An arginine near the end of a helix marked this site on a VOC domain-containing protein from Acidobacteriaceae. Around it lay charged side chains, a glycine-containing loop and a second helix rich in small residues. The binder was an antibody Fv. Structures and outcomes were all computed, with the effect of each sequence change inferred from a predicted interface and never measured.

Target sequence: MSYRFTAMLHIPGDVREAVSFYERAFGATTGWSTPPAEDMVAQLLVHGAEFWVHPEGEAIGNPSPAQLGGTAVRLMLIVDDPDAVFDQAVASGAVVRSPMQDRDYGWRDGSVQDPFGHRWEIGKPL

Starting Fv: VH: EVQLVESGGGLVKPGGSLKLSCAASGFTKKFYLMSWVRQTPEKRLEWVAMIIPVNGNTYYPDSVKGRFTISRDNAKNTLYLQMSSLRSEDTAMYYCAREDPKEGIDYWGQGTLVTVSA VL: DIQMTQSPASQSASLGESVTITCLASQTVFKYLAWYQQKPGKSPQLLIYAAKNLADGVPSRFSGSGSGTKFSFKISSLQAEDFVSYYCQQYFSLTYTFGGGTKLEIK

Backbone model:
Amino acid sequence: MSYRFTAMLHIPGDVREAVSFYERAFGATTGWSTPPAEDMVAQLLVHGAEFWVHPEGEAIGNPSPAQLGGTAVRLMLIVDDPDAVFDQAVASGAVVRSPMQDRDYGWRDGSVQDPFGHRWEIGKPL
Amino acid sequence: EVQLVESGGGLVKPGGSLKLSCAASGFTKKFYLMSWVRQTPEKRLEWVAMIIPVNGNTYYPDSVKGRFTISRDNAKNTLYLQMSSLRSEDTAMYYCAREDPKEGIDYWGQGTLVTVSA
Amino acid sequence: DIQMTQSPASQSASLGESVTITCLASQTVFKYLAWYQQKPGKSPQLLIYAAKNLADGVPSRFSGSGSGTKFSFKISSLQAEDFVSYYCQQYFSLTYTFGGGTKLEIK
Repeated sequence: MSYRFTAMLHIPGDVREAVSFYERAFGATTGWSTPPAEDMVAQLLVHGAEFWVHPEGEAIGNPSPAQLGGTAVRLMLIVDDPDAVFDQAVASGAVVRSPMQDRDYGWRDGSVQDPFGHRWEIGKPL
Repeated sequence: EVQLVESGGGLVKPGGSLKLSCAASGFTKKFYLMSWVRQTPEKRLEWVAMIIPVNGNTYYPDSVKGRFTISRDNAKNTLYLQMSSLRSEDTAMYYCAREDPKEGIDYWGQGTLVTVSA
Repeated sequence: DIQMTQSPASQSASLGESVTITCLASQTVFKYLAWYQQKPGKSPQLLIYAAKNLADGVPSRFSGSGSGTKFSFKISSLQAEDFVSYYCQQYFSLTYTFGGGTKLEIK
């Protein structure tokens, strides 16, 4: 077994709604999960890459971006067609934070904030 | 003006195949989910296929899984439904549908009739 | 699959009356519930999305409410063109399902 790195996103409100959003926005599918419920935990897969969703919980130190008023982490989603993914995320309910464009550091990228407060940079190297 | 125009319906015997087409035009947004929805003679509406544009993933209800295949030709802006192993229960008006992820189905075509009869 | 139970299957009413149609979902669909109108010989048309929002051009006599598993659709002050069929649909799950429909008939 090789080491892998992934993220666990804390979700305000009902985690089932977040799973549905990521399915539409990124074409995510569910891998391992607890039974569907407001407080479910799920592994989400996007072309073999993964991240996890978990309910927020102030009392146990699992704050969401809504609880914190922001986030210290921005997730990078590196894909073959970042324009298509960006546009589908926005159509699904994400808010544009930085428009998709070619950058002087050699990437084409843009960024969105999802309805649960998490920040996503979507791009590819040029 | 958004237009969805279905074609390819007709009379077919049980066990037969048909391929439906939907020509789409007038879209002002960059992308939408696309679906096929059918209406039975009893006037029940049934969703039968959906394709997610960003990764091409397809979804089907159990009633048609393995028999129906949705696909899209982006260059021609055309949606297809390949139907095989047709049954009398597949007799319906087949609608092409454009779907906004937030608002559901916001445009329907006029439909193409498929009749499966011995 | 999420089953949608729509009631009543048919309803008679007079011009100027109000009617209410109900949809029950077998599990939560949150607010992701649409209502469609279908005139005879025509395809369905979107009236309401996200349980309560009127689609563009839809008259204010149409309204929707509810969330979770129970949803209502109301037509106030019925007009002649309203005596057609109505369907609810959940779009929370990617396996979309429709209610069985309600045919509204003039008394």

Numbering runs sequentially along each chain, without an antibody scheme. Binder residues carry VH or VL, and unprefixed residues belong to the target. In the starting model, the VL loops covered the helix running from Arg16 to that arginine, Arg24. CDR-H2 reached Gly27 and Gln88, while CDR-H3 lay against Ala91 and Ser92. Each variant was compared with its parent, the best design up to that point.

## Variant 1

Introducing VH Asn55Arg/VL Tyr91Glu sharply decreased predicted affinity. In the parent, VH Asn55 in CDR-H2 hydrogen-bonded to the Gly27 backbone and packed against Gly27 and His47, while VL Tyr91 in CDR-L3 made a backbone hydrogen bond to Arg24. The variant could not be placed reliably. Either new charge may have been hard to accommodate, but their effects were not separated.

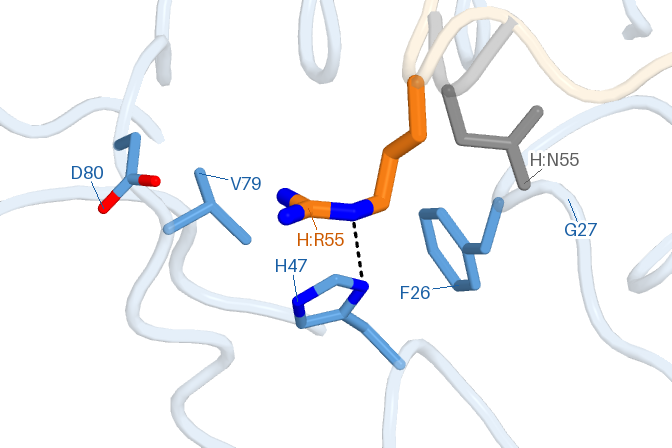
VH Asn55Arg near Phe26, Gly27 and His47, with the old side chain gray, the new one orange and target residues blue. Here and below, any dashes link polar atoms that lie close in one sampled model; the description keeps to bonds found in a majority of the models.

## Variant 2

Per the model, VH Val54Gln probably impaired recognition of the target. This CDR-H2 valine had packed against Val85 and Gln88, with a backbone hydrogen bond to the latter. Glutamine yielded no trustworthy complex, suggesting that a polar amide suited the surface around Val85 less well than a hydrocarbon side chain.

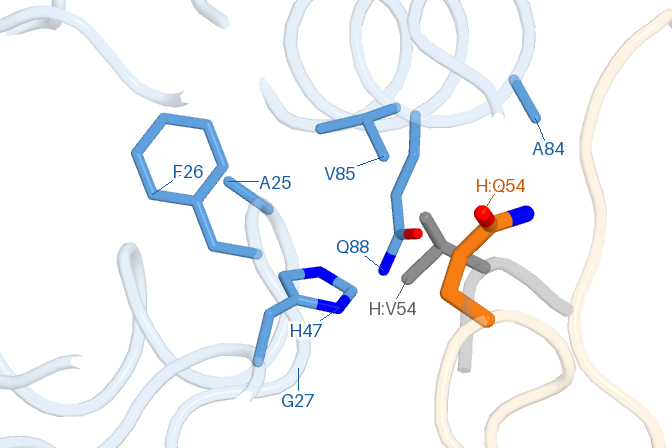
VH Val54Gln beside Ala84, Val85 and Gln88.

## Variant 3

With VL Phe30Leu/Tyr91Asp, the modelled interaction was severely undermined, and its geometry became uncertain. VL Phe30 in CDR-L1 had lain across Asp14, Arg16 and Glu17, which a leucine might cover less fully. An acid at VL 91 might seem a natural partner for Arg24, but the parent's bond there came from the backbone and needed no charge.

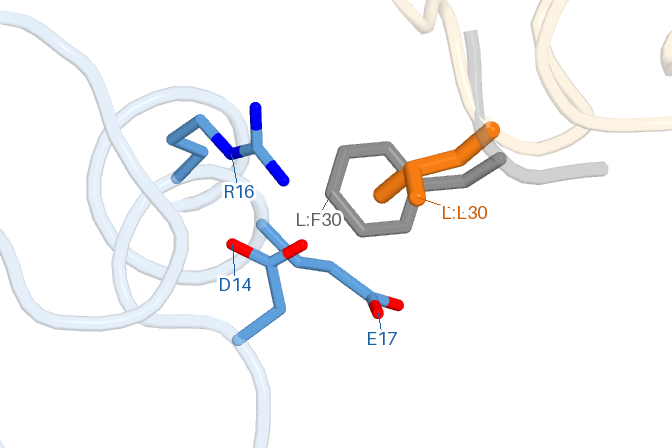
VL Phe30Leu with Asp14, Arg16 and Glu17.

## Variant 4

For VL Thr28Tyr, the model expected binding to fall. The CDR-L1 threonine had only grazed Arg16. Tyrosine can stack against arginine, but no dependable pose emerged to show this, and so marginal a contact did not explain the loss.

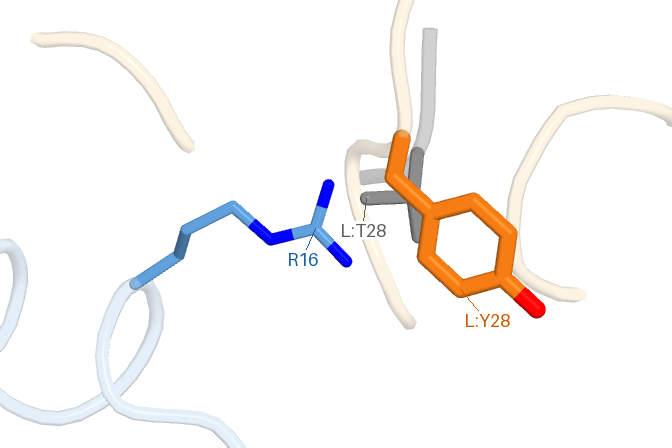
VL Thr28Tyr near Arg16.

## Variant 5

With VL Phe92Tyr included, the binder was predicted to underperform the parent. This CDR-L3 phenylalanine packed against Arg16, Glu17 and Ser20, and its backbone hydrogen-bonded to Ser20 and Arg24. Adding just a hydroxyl left the binding mode unresolved, perhaps because the closely fitted ring had no room or partner for it.

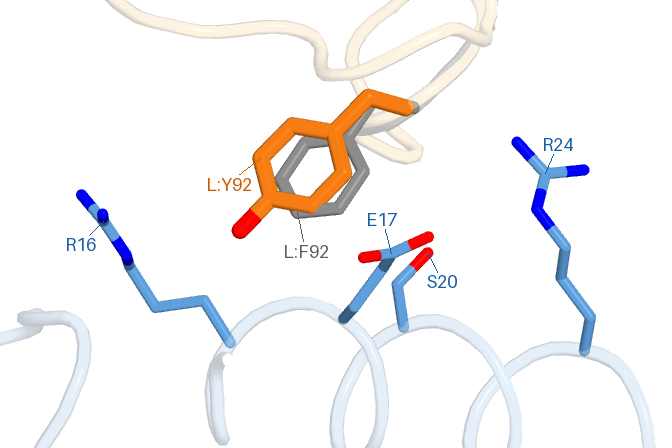
VL Phe92Tyr among Arg16, Glu17, Ser20 and Arg24.

## Variant 6

The variant VH Lys102Ser/VL Tyr32Arg/VL Tyr96Gln was classed by the prediction as strongly affinity-reducing. VH Lys102 in CDR-H3 had rested on Ser92, VL Tyr32 in CDR-L1 had both packed against and hydrogen-bonded to Glu17, and VL Tyr96 in CDR-L3 had brushed Arg24. No convincing complex formed. Arginine could in principle pair with Glu17, but any such benefit apparently failed to offset the combined changes.

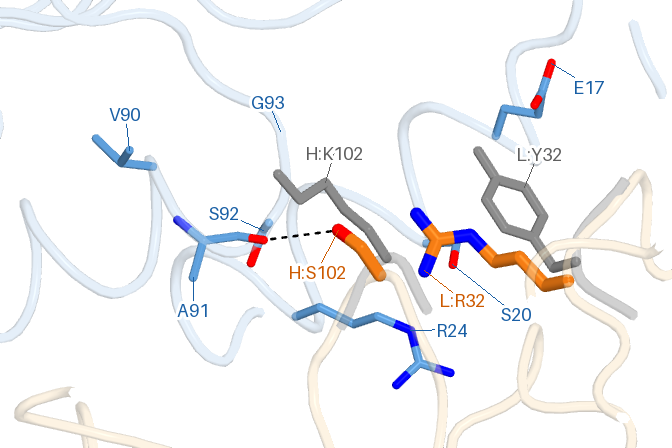
VH Lys102Ser and VL Tyr32Arg, with Glu17, Arg24, Ala91 and Ser92.

## Variant 7

Introducing VH Asn55Leu/VL Phe30Ile/VL Ser93Asp lowered predicted affinity and left the pose in doubt. Leucine lacked a polar side chain to bond with the Gly27 backbone, and isoleucine replaced the ring over Asp14, Arg16 and Glu17. The aspartate put a charge where VL Ser93 in CDR-L3 had only skimmed Arg24. Any of these could have contributed.

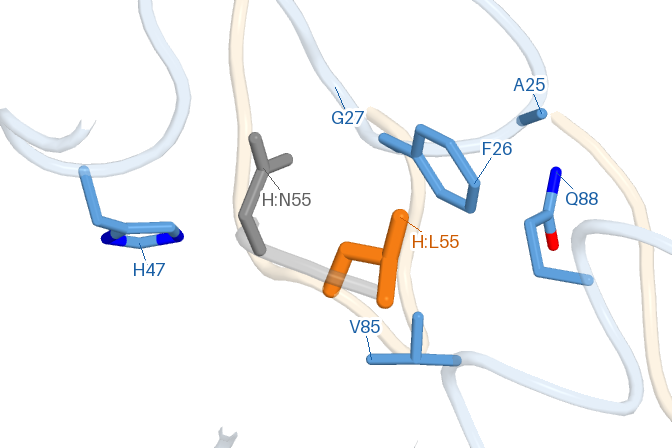
VH Asn55Leu near Phe26, Gly27 and His47.

## Variant 8

According to the model, VH Tyr59Ala probably weakened recognition. The tyrosine, in CDR-H2, had made only glancing contact with Thr29, yet the alanine variant had no reliable placement. The ring may have supported neighbouring binder loops, although the target contacts could not establish that.

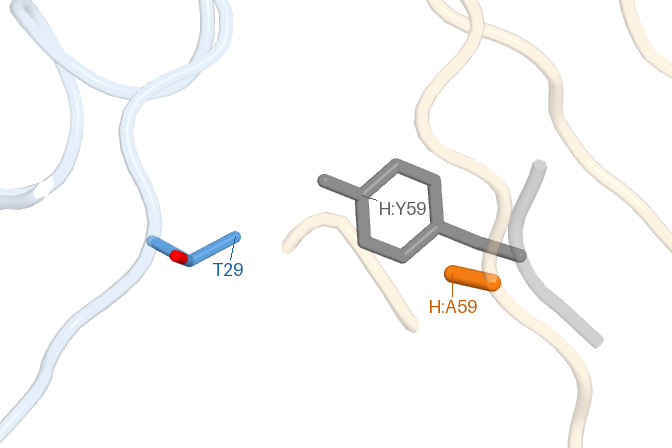
VH Tyr59Ala near Thr29.

## Variant 9

VH Lys29Phe undermined the predicted interaction. This CDR-H1 lysine had no consistent contact with the target, and the variant gave no credible pose. The contacts offered no explanation, though an indirect effect on loop shape was possible.

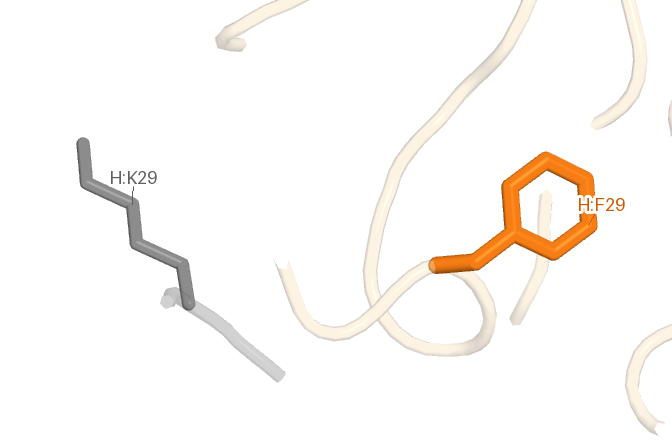
VH Lys29Phe laid onto the parent's pose, with no target residue close enough to draw.

## Variant 10

For VH Val54Leu/Asn57Ile, the model expected binding to rise. VH Leu54 kept the valine's packing against Val85 and Gln88 and extended it to Phe26 and Ala84, though the backbone bond to Gln88 was no longer seen. Also in CDR-H2, VH Ile57 packed against Thr29, where asparagine had merely brushed Gly27 and Thr29. Broader nonpolar contact plausibly outweighed the losses, which included VL Leu94 packing on Glu23. This variant became the parent.

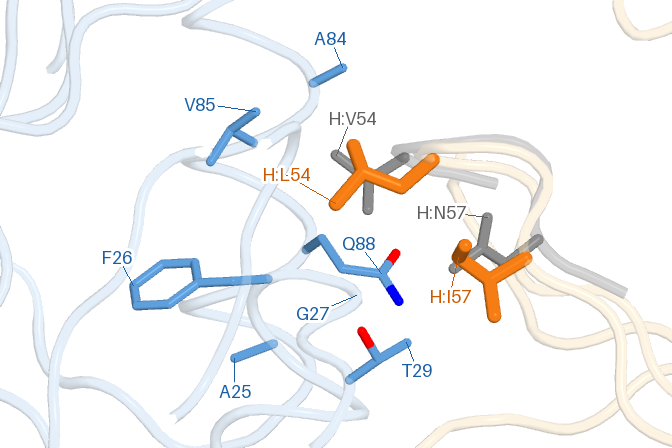
VH Val54Leu/Asn57Ile with Phe26, Thr29, Ala84, Val85 and Gln88.

## Variant 11

Carrying VH Lys102Gly/VL Phe92Tyr, the binder was expected to fall far short of its new parent. Glycine removed the side chain lying on Ala91 and Ser92 and may have loosened CDR-H3. Tyrosine again altered the ring against Arg16, Glu17 and Ser20, a substitution already unfavorable alone. The model could not settle on a complex.

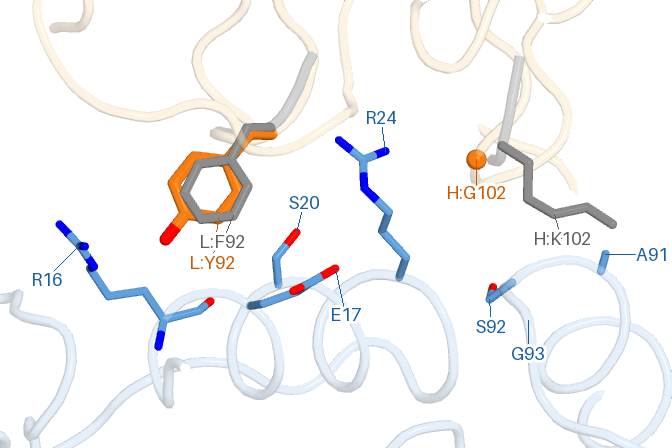
VL Phe92Tyr and VH Lys102Gly, with Arg16, Glu17, Ser20, Ala91 and Ser92.

## Variant 12

VL Phe30Leu, now tested alone, was classed as strongly affinity-reducing in the prediction. The packing against Asp14, Arg16 and Glu17 gave way to an uncertain pose. Together with variants 3 and 7, this suggested that hydrophobicity was not enough here. A flat aromatic face probably suited these charged side chains better than a branched one.

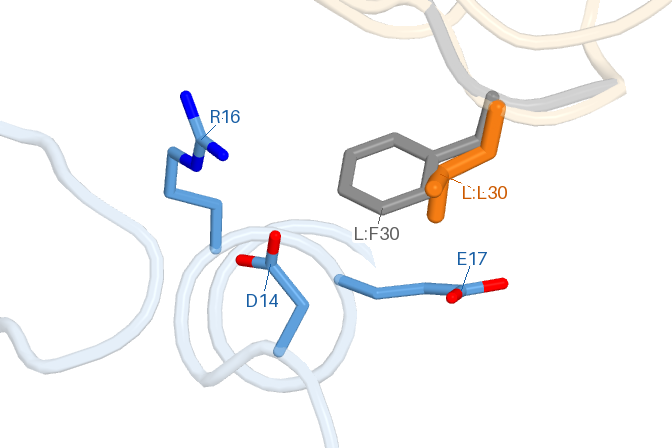
VL Phe30Leu laid onto the parent's pose, beside Asp14, Arg16 and Glu17.

## Variant 13

Introducing VH Leu33Ile/Leu54Val left predicted affinity about unchanged. In CDR-H1, VH Ile33 still grazed Arg24 but no longer Gln88. The restored VH Val54 lost Ala84 while keeping Phe26, Val85 and Gln88. Elsewhere, VH Pro53 gained packing on Gln88, as did VL Leu94 on Glu23. Valine thus seemed adequate in this setting, hinting that VH Ile57 had contributed to the earlier gain. The parent was retained.

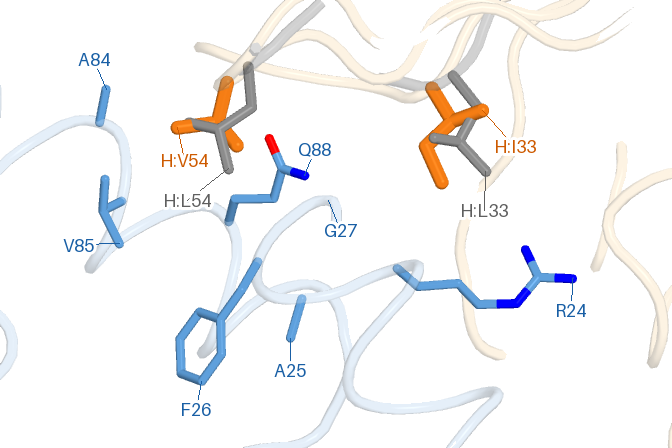
VH Leu33Ile/Leu54Val with Arg24, Phe26, Val85 and Gln88.

## Variant 14

Per the model, VH Ile52Thr/VL Ser93Ala probably impaired recognition severely. VH Ile52 in CDR-H2 had packed against Gly27, and VL Ser93 had lightly touched Arg24. The variant had no dependable pose. The smaller, more polar threonine may have covered the glycine poorly, but loss of the serine hydroxyl could also have mattered.

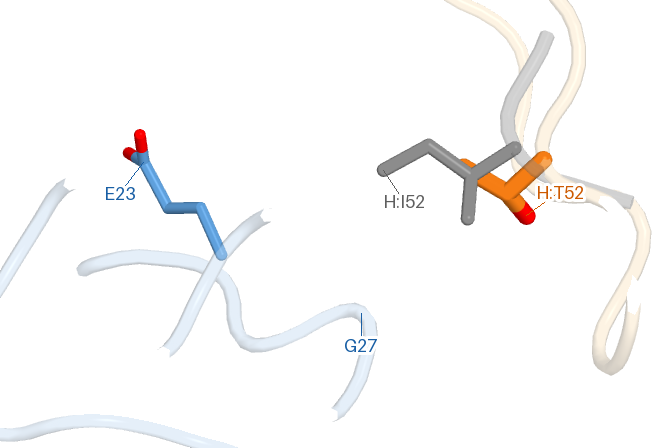
VH Ile52Thr laid onto the parent's pose, near Glu23 and Gly27.

## Variant 15

VH Ile52Met reinforced the modelled interaction. Isoleucine's packing on Gly27 was exchanged for light contacts spread over Glu23, Arg24, Gly27 and Gln88. In CDR-H1, VH Lys30 gained a salt bridge to Asp81 and VH Phe31 shifted from Ala84 to Ala91. VL Leu94 traded Arg24 for Glu23, and VH Leu54 lost Phe26. The flexible methionine may have let the interface settle differently, since its own contacts hardly explained the gain. It was carried forward in the new parent.

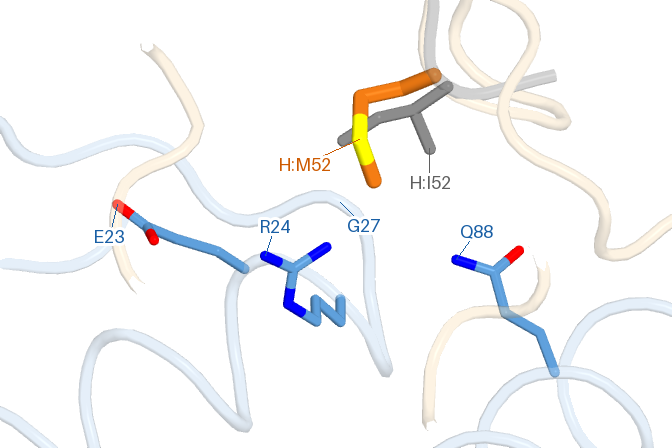
VH Ile52Met among Glu23, Arg24, Gly27 and Gln88.

## Variant 16

For VH Leu54Arg/VH Tyr59Gly/VL Thr28Asn, the model expected binding to fall steeply, and it found no reliable arrangement. Arginine brought a charge to where leucine had packed on nonpolar Ala84 and Val85. VH Tyr59 had brushed Ala28 and Thr29, and VL Thr28 had grazed Arg16. Each position had already fared poorly with another single substitution, so none could be singled out.

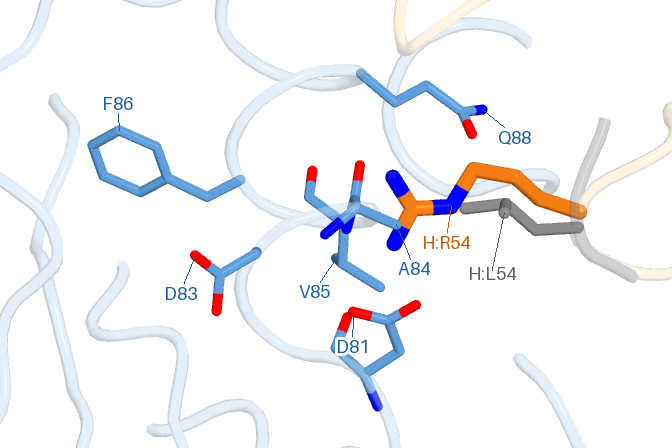
VH Leu54Arg laid onto the parent's pose, near Asp81, Ala84, Val85 and Gln88.

## Variant 17

With VH Pro53Leu/VH Asn55Tyr/VL Tyr91Phe included, the binder was predicted to outbind the parent by a wide margin. VH Tyr55 replaced asparagine's hydrogen bond to the Gly27 backbone with one to the Ala25 backbone, and packed against Ala25, Phe26, Gly27 and Gln88. VH Leu53 made no steady contact, whereas proline had skimmed Gln88. VL Phe91 preserved the backbone bond to Arg24.

Further packing appeared between VH Ile57 and Gly27, VL Phe92 and Glu17, and VL Leu94 and Arg24. The tyrosine, combining a broad ring with a hydrogen-bonding tip, offered the most visible explanation, but no variant isolated it. All three substitutions were kept.

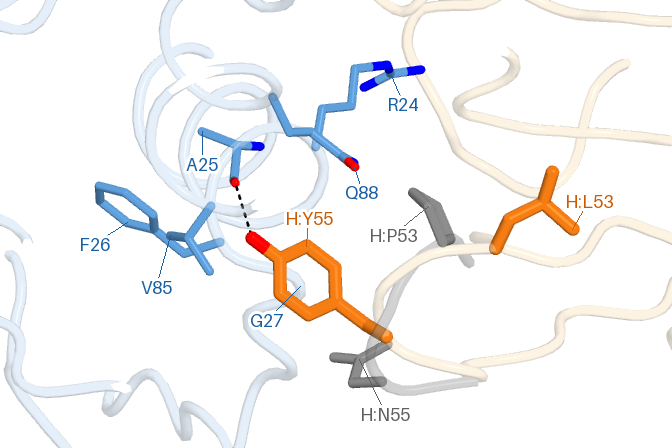
VH Pro53Leu/Asn55Tyr with Ala25, Phe26, Gly27 and Gln88.

## The resulting design

Variant 17 was the best design overall, with a confidently modelled interface and predicted binding far above that of the start. It carried VH Ile52Met/Pro53Leu/Val54Leu/Asn55Tyr/Asn57Ile and VL Tyr91Phe.

Final Fv: VH: EVQLVESGGGLVKPGGSLKLSCAASGFTKKFYLMSWVRQTPEKRLEWVAMIMLLYGITYYPDSVKGRFTISRDNAKNTLYLQMSSLRSEDTAMYYCAREDPKEGIDYWGQGTLVTVSA VL: DIQMTQSPASQSASLGESVTITCLASQTVFKYLAWYQQKPGKSPQLLIYAAKNLADGVPSRFSGSGSGTKFSFKISSLQAEDFVSYYCQQFFSLTYTFGGGTKLEIK

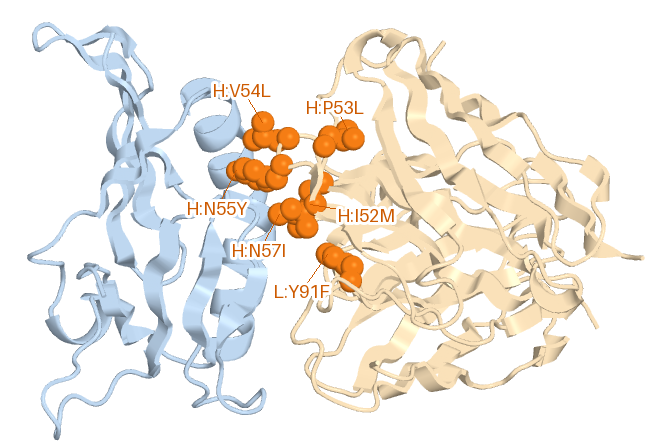
The final complex, with the target pale blue, the binder pale orange and side chains that differ from the start as orange spheres.

## What the predictions favored

Along the Arg16 to Arg24 helix and adjoining Asp14, the predictions favored aromatic side chains despite the charged surface. Phenylalanine was preferred to leucine at VL 30 and to tyrosine at VL 92. VL Tyr32 supplied a hydrogen bond to Glu17, and VL Leu94 packed on Glu23 and Arg24. Arg24 was also held by backbone bonds from VL 91 and 92, with either tyrosine or phenylalanine accommodated at VL 91.

Around Gly27 and the second helix, they favored a largely nonpolar CDR-H2. This meant methionine at VH 52 against Arg24 and Gly27, leucine or valine at VH 54 against Val85, and isoleucine at VH 57 against Thr29. Tyrosine at VH 55 packed against the Ala25 to Gly27 stretch and bonded to its backbone. VH Pro101 and Lys102 covered Ala91 and Ser92.

The predictions disfavored a polar side chain at VH 54, removal of the VH Tyr59 ring, and aromatics at VH 29 or VL 28, so even positions with little target contact were not free to vary. Acids at VL 91 or 93, arginine at VH 54, VH 55 or VL 32, and shortening of VH Lys102 also accompanied predicted losses, though only in combination with other substitutions.